The target is a siderophore-related non-ribosomal peptide synthase from Paraburkholderia, or possibly one domain of it. The site is a helical surface that mixes hydrophobic and charged side chains.

Target sequence: MNGEVTELRDHAFARAAEANAHKDAESTELSAAIRCEAATRARVAISHQRLLRQRALVHGLAVGGVDQSFARHCLQGLEDSFHALSLIWEMRLHKLDALLDSEAR

Starting binder sequence: DFLIELPSRSSDPEAYEEVAKNNPPIEEDEFEKSSGTTVHVSLFKSPDDPDIAYAGVIATDADGKKVYLVFRMNLAAN

The predicted pose of the binder on its target:
Amino acid sequence: MNGEVTELRDHAFARAAEANAHKDAESTELSAAIRCEAATRARVAISHQRLLRQRALVHGLAVGGVDQSFARHCLQGLEDSFHALSLIWEMRLHKLDALLDSEAR
Amino acid sequence: DFLIELPSRSSDPEAYEEVAKNNPPIEEDEFEKSSGTTVHVSLFKSPDDPDIAYAGVIATDADGKKVYLVFRMNLAAN
Repeated sequence: MNGEVTELRDHAFARAAEANAHKDAESTELSAAIRCEAATRARVAISHQRLLRQRALVHGLAVGGVDQSFARHCLQGLEDSFHALSLIWEMRLHKLDALLDSEAR
Repeated sequence: DFLIELPSRSSDPEAYEEVAKNNPPIEEDEFEKSSGTTVHVSLFKSPDDPDIAYAGVIATDADGKKVYLVFRMNLAAN
């Protein structure tokens, strides 16, 4: 009788500890996803600002009749970087939304 | 608006395969844009250079047509 009650109590504690560890892992995953989304969002914003500045430079050179070939080459690289970062940001938003939806259940 | 539609670059399935073959993936996901296009994004980290990553993209339109894109990124350039 005492051994059976102790064994049931130990099993219940093991189940509770397992449930707490699972909850802690989900909370850690959500925290990492929030930080990852925020960091990516910041990089997208910086990349966008650089893109806008380079577009303005290319425009100013064109209006002034100055050779713009190097500036246009750099512009293409900045457009590629902004597009890639924006798609990565969209991916991280999708992952974050999925974790938030799971958390709400 | 930071979110963009799929870039209008030429599809390059050979470049995509080469990057995916040679670099371990560190992150990937698939999602649908409002246009009905399904986008699969994979991040590949260069095993030889911690400052280099690749973004591999497979976009599938509503008709099933696929576009393969690869972007090389310098993570330390900023």

The 78-residue minibinder lays its strands against the target, mainly from D80 to K95. Each trial mutates the parent, the best design so far. All structures and outcomes here are computed, and none comes from an experiment.

## Trial 1: positions 9, 41 and 77

What do R9K, V41Y and A77V do together? Predicted binding is far weaker, and the binder cannot be placed reliably. In the parent, R9 forms a salt bridge with target D80, V41 rests on target M91, and loop residue A77 grazes target R50. Tyrosine may crowd valine's spot, but no mutation is isolated.

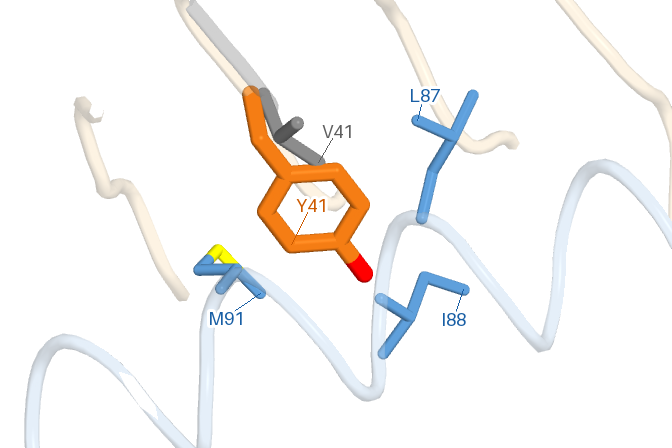
V41Y overlaid on the parent's pose near target L87, I88 and M91, with the old side chain gray, the new orange and target residues blue. Each close-up shows one of several predicted models, with close polar atoms joined by dashes; the discussion ignores those that don't recur across predictions.

## Trial 2: positions 2, 29 and 71

How about F2L, D29A and F71M? They are predicted to weaken binding. Binder position 2 leaves target W89, while M71 trades target D80 for H83 and L87. A29 keeps target M91 but loses K95 and the hydrogen bond to H94, a plausible cost of removing the carboxylate.

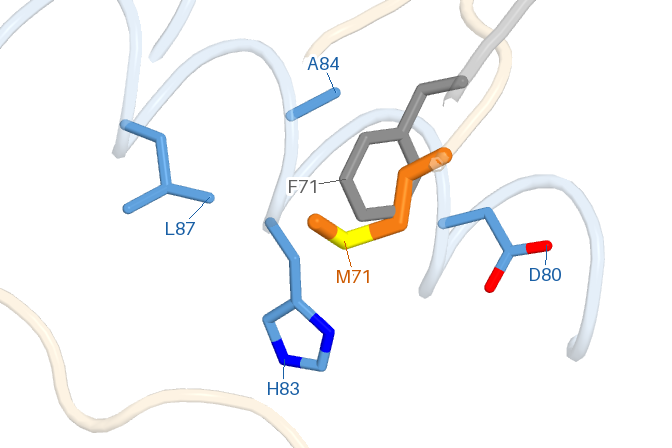
F71M beside target D80, H83, A84 and L87.

## Trial 3: positions 3, 73 and 78

Do L3D, M73L and N78R matter? Predicted binding is about the same, so the parent stays. Binder position 3 lets go of target W89, and position 73 loosens against target A84 and I88. R78 gains a backbone hydrogen bond to target R50, so losses and gains may cancel.

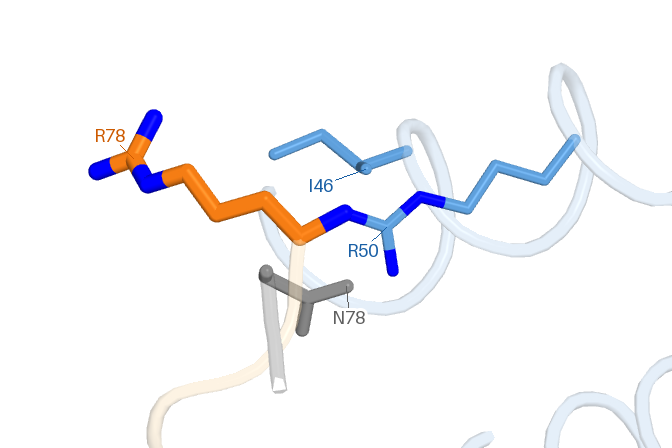
N78R near target I46 and R50.

## Trial 4: position 55

What follows from A55L alone? It is predicted to strengthen binding and joins the parent. On the fourth strand, alanine only brushes target I88, whereas leucine nestles against target A84, L87 and I88, probably filling a hydrophobic gap. The binder also shifts: F2 leaves target W89, L6 meets target G77, and P7 moves from target H83 to D80 and S81.

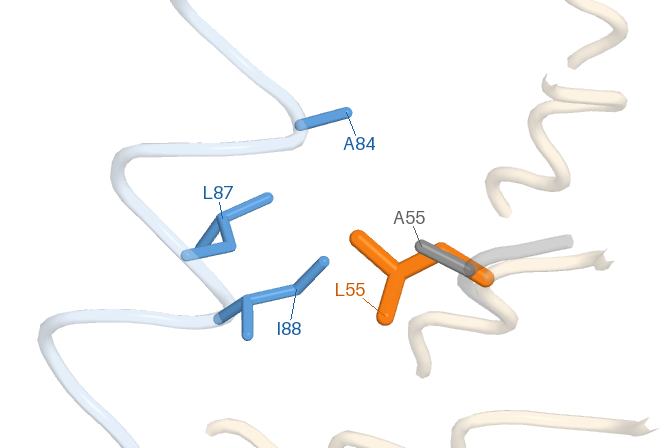
A55L among target A84, L87 and I88.

## Trial 5: position 6

What does L6D do? It leaves predicted binding roughly level and is not kept. This first-strand position loses target G77, while binder F2 and I4 find new contacts. The strand seems able to settle in more than one way.

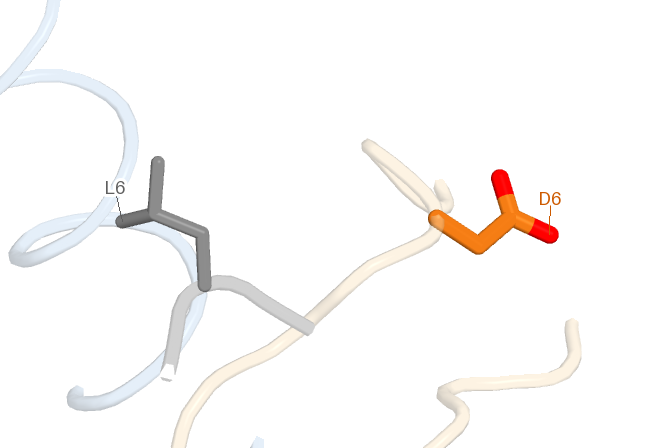
L6D, with the old binder overlaid on the new pose and no target residue close enough to draw.

## Trial 6: position 9

What happens with the charge reversal R9E? Predicted binding is weaker. The first strand's salt bridge to target D80 gives way to two nearby negative charges. Repulsion probably explains why the pose shifts and binder L6 and P7 lose their contacts.

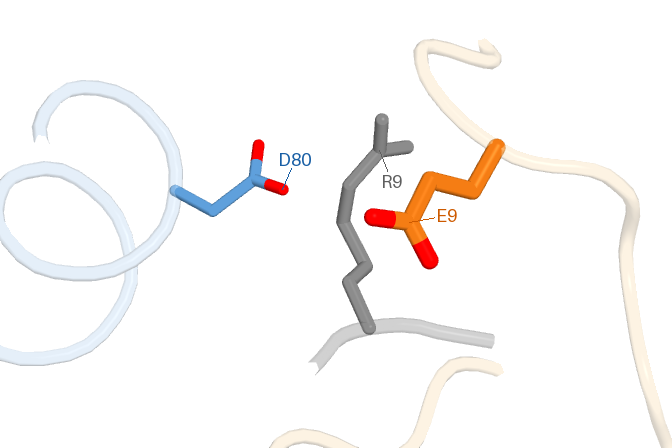
R9E near target D80, with the old binder overlaid on the new pose.

## Trial 7: positions 27, 30 and 31

And E27R, E30M and F31T, all on the second strand? They are predicted to weaken binding greatly, leaving no trustworthy pose. The parent's E27 pairs with target R92 and K95, F31 lies across target E90, M91 and H94, and E30 only skims that histidine. Arginine would face like charges and threonine would cover less surface, so either could hurt.

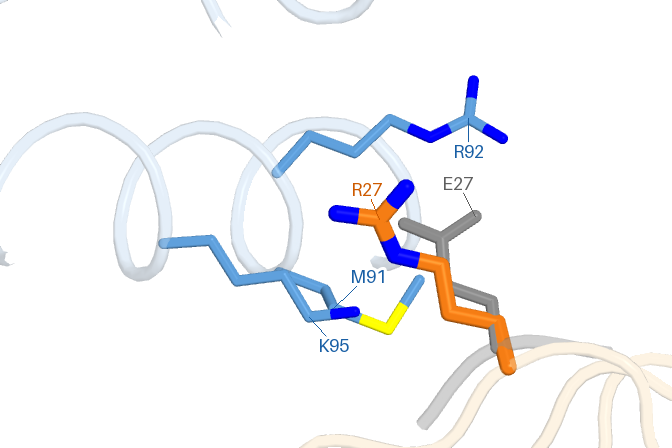
E27R overlaid on the parent's pose near target M91, R92 and K95.

## Trial 8: position 27

What about E27Q by itself? Predicted binding is far weaker, with no dependable pose. Glutamine has nearly glutamate's shape but cannot form salt bridges with target R92 and K95. This points to the negative charge as what the binder needs here.

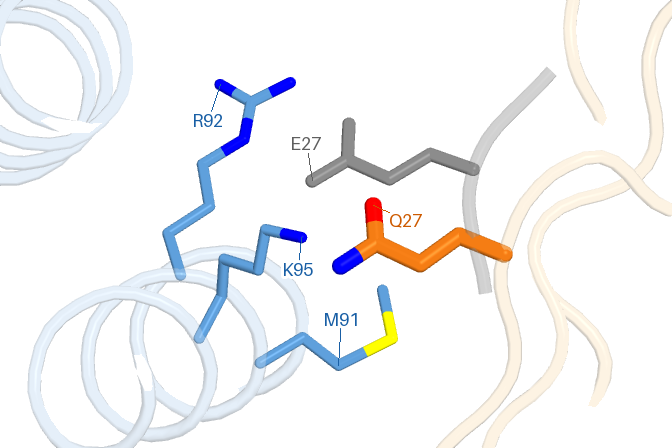
E27Q beside target M91, R92 and K95.

## Trial 9: positions 27, 33 and 71

How do E27F, K33E and F71N fare? They are predicted to weaken binding sharply, and the pose is uncertain. Binder position 27 again loses its charge, which could suffice. K33E also turns the partner of target E90 into a like charge, and F71N removes a ring from target D80, H83 and A84.

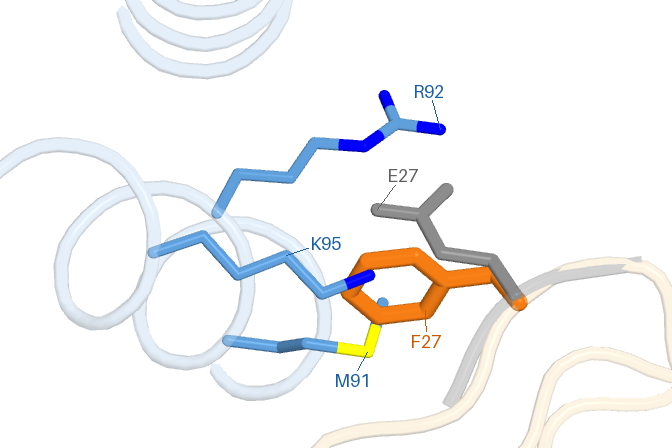
E27F overlaid on the parent's pose near target M91, R92 and K95.

## Trial 10: positions 3, 6 and 30

What comes of L3A, L6I and E30I? Predicted binding hardly moves, and the parent stands. Binder position 3 gives up a glancing contact with target R50, position 6 leaves target G77, and position 30 still just reaches target H94. These side chains appear peripheral.

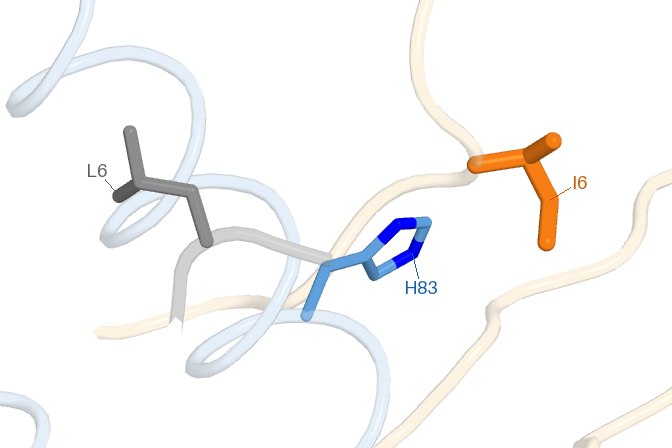
L6I near target H83, with the old binder overlaid on the new pose.

## Trial 11: position 3

Does L3Q make a difference? Predicted binding is essentially unchanged, so it is dropped. Where leucine grazes target R50, glutamine leans on target R43, while binder L6 loses target G77. A new contact need not bring a net gain.

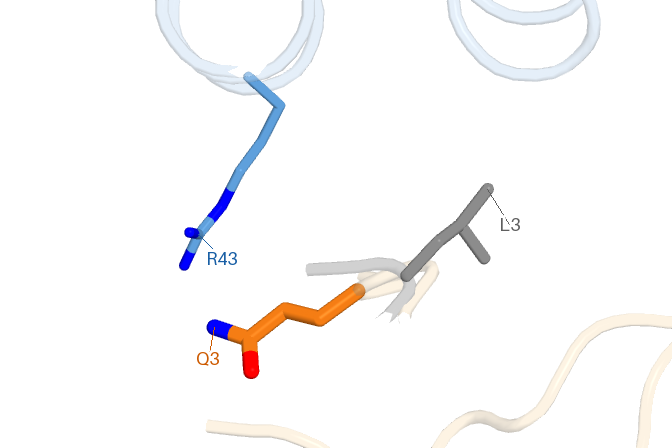
L3Q near target R43, with the old binder overlaid on the new pose.

## Trial 12: positions 6, 30 and 31

What is the effect of L6Y, E30Y and F31T? Predicted binding is much weaker, and no reliable pose emerges. Binder positions 6 and 30 have tolerated other changes, so suspicion falls on removing the F31 ring from target E90, M91 and H94. The bulky tyrosines could also be responsible.

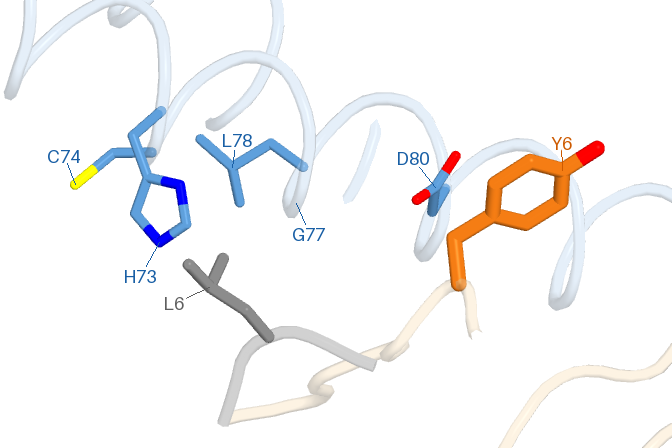
L6Y overlaid on the parent's pose near target H73, C74, G77, L78 and D80.

## Trial 13: positions 2, 28 and 39

Where do F2H, E28K and V39K lead? They are predicted to weaken binding severely, with the binder's placement in doubt. The parent's F2 lies against target R43, E28 makes a backbone hydrogen bond to target K95, and V39 has no lasting target contact. Lysine near K95 may be repelled, but the cause is unresolved.

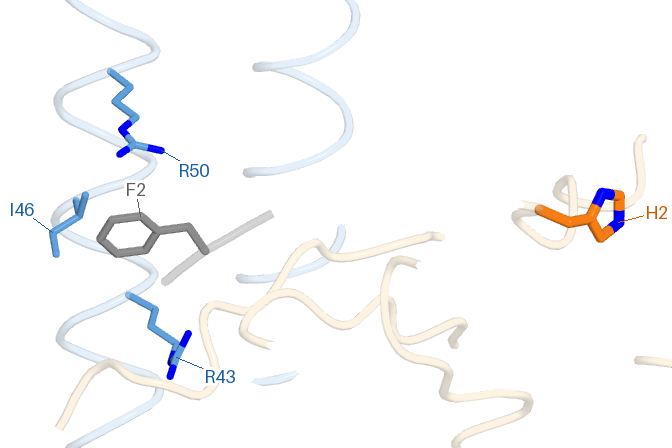
F2H overlaid on the parent's pose near target R43, I46 and R50.

## Trial 14: position 29

How does D29F do alone? Predicted binding is far weaker. The ring still touches target M91 and H94, but the hydrogen bond to H94 disappears, and binder residues 27 to 29 lose their links to target K95. Aspartate seems to organize a polar network that hydrophobic bulk cannot replace.

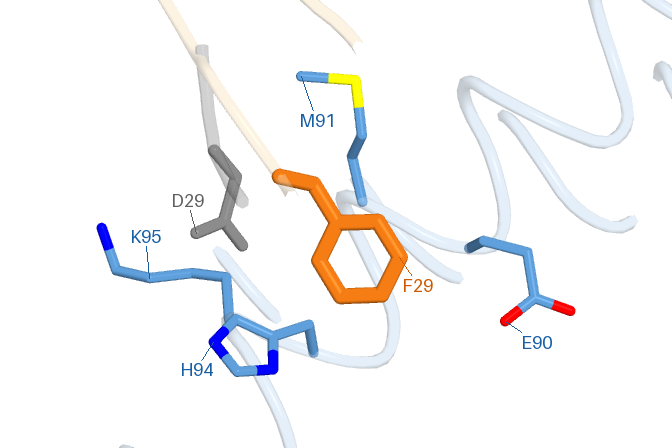
D29F beside target E90, M91, H94 and K95.

## Trial 15: positions 28, 29 and 30

What if E28Q, D29S and E30I come together? They are predicted to weaken binding. With three acids gone, the pose shifts, Q28 loses the backbone hydrogen bond to target K95, and S29 retains only target M91. This fits a preference for aspartate at 29, without isolating it.

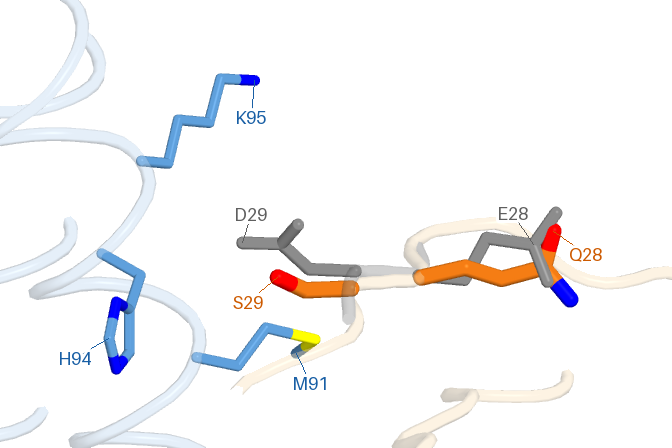
D29S and E28Q near target M91, H94 and K95.

## Trial 16: positions 7, 33 and 71

What do P7L, K33T and F71W bring? Predicted binding is stronger, and all three enter the parent. L7 withdraws from target D80 and S81, and T33 gives up the salt bridge to target E90. On the fifth strand, W71 keeps target H83 and A84, adds L87, and hydrogen-bonds to the backbone of target D80, which phenylalanine's ring cannot do. Tryptophan is a plausible source of the gain, though untested alone.

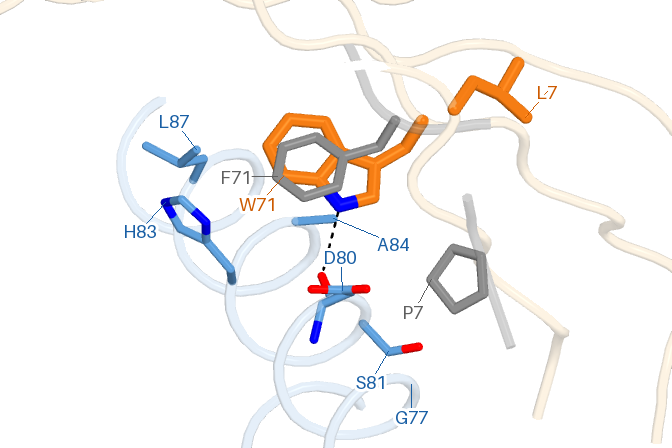
F71W and P7L near target G77, D80, S81, H83, A84 and L87.

## Trial 17: positions 3, 7 and 8

How do L3H, L7A and S8T play out? They are predicted to weaken binding markedly. All three positions acquire contacts: H3 with target R43, A7 with target D80 and S81, and T8 faintly with target D80. However, binder I4 loses its packing and backbone hydrogen bond with target S81, and L6 leaves target D80. The first strand may have traded a better arrangement for a poorer one.

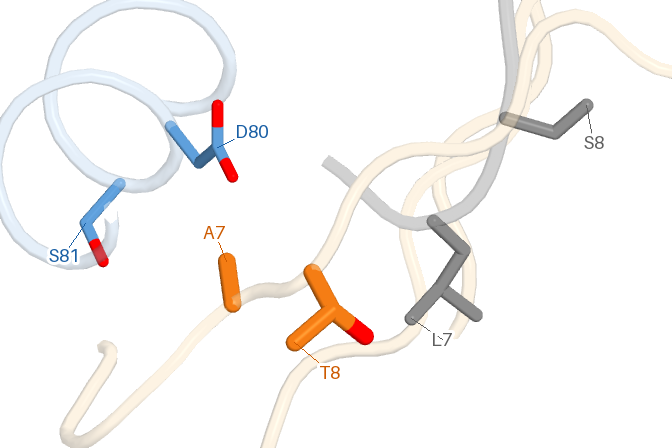
L7A and S8T near target D80 and S81, with the old binder overlaid on the new pose.

## Trial 18: position 1

What does D1Q change? Predicted binding stays much the same, and the parent is retained. The binder's terminal aspartate only grazes target R43 and I46, and glutamine makes no lasting contact, so there is probably little to lose.

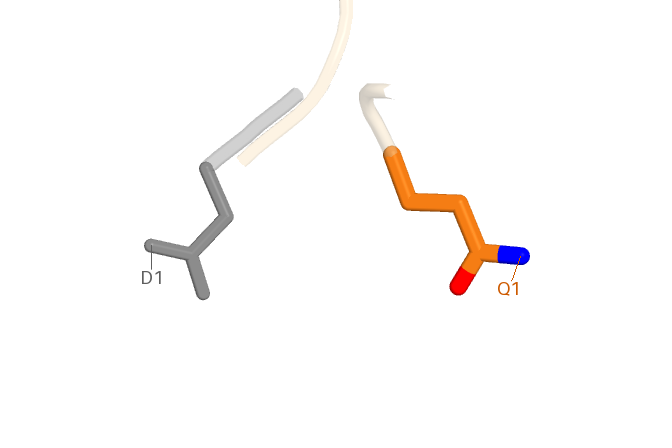
D1Q, with the old binder overlaid on the new pose and no target residue close enough to draw.

## What this target wants

The best design comes from trial 16 and carries P7L, K33T, A55L and F71W. Its predicted binding is far stronger than the starting design's, and its interface is modelled with confidence.

Final binder sequence: DFLIELLSRSSDPEAYEEVAKNNPPIEEDEFETSSGTTVHVSLFKSPDDPDIAYLGVIATDADGKKVYLVWRMNLAAN

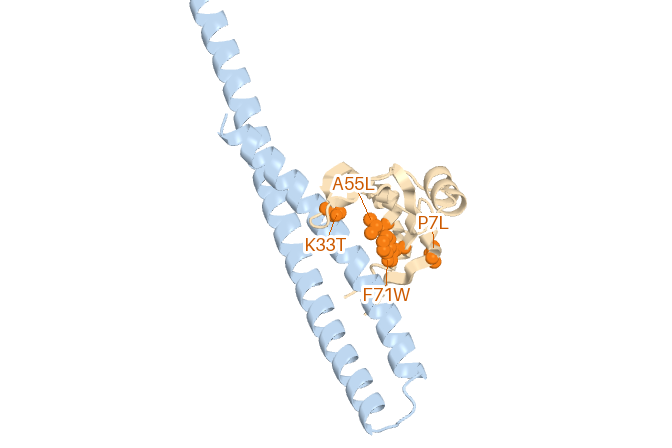
The final complex, with the target pale blue, the binder pale orange and side chains that differ from the start as orange spheres.

The predictions favor hydrophobic cover over target A84, L87, I88 and M91. Binder L55 has the clearest support, alongside V41, V57 and M73, while W71 combines packing with a hydrogen bond to the target backbone. They also favor acidic E27 facing target R92 and K95, and D29 bonding to target H94. Less directly, they support keeping binder F31 over target M91 and H94, and the backbone bonds from binder E28 to target K95 and from binder I4 to target S81.

Binder positions 1, 3, 6 and 30 tolerate some changes. The predictions argue against neutralizing E27, putting a bulky ring at 29, placing an acid at 9 beside target D80, or adding peripheral contacts at the expense of established ones.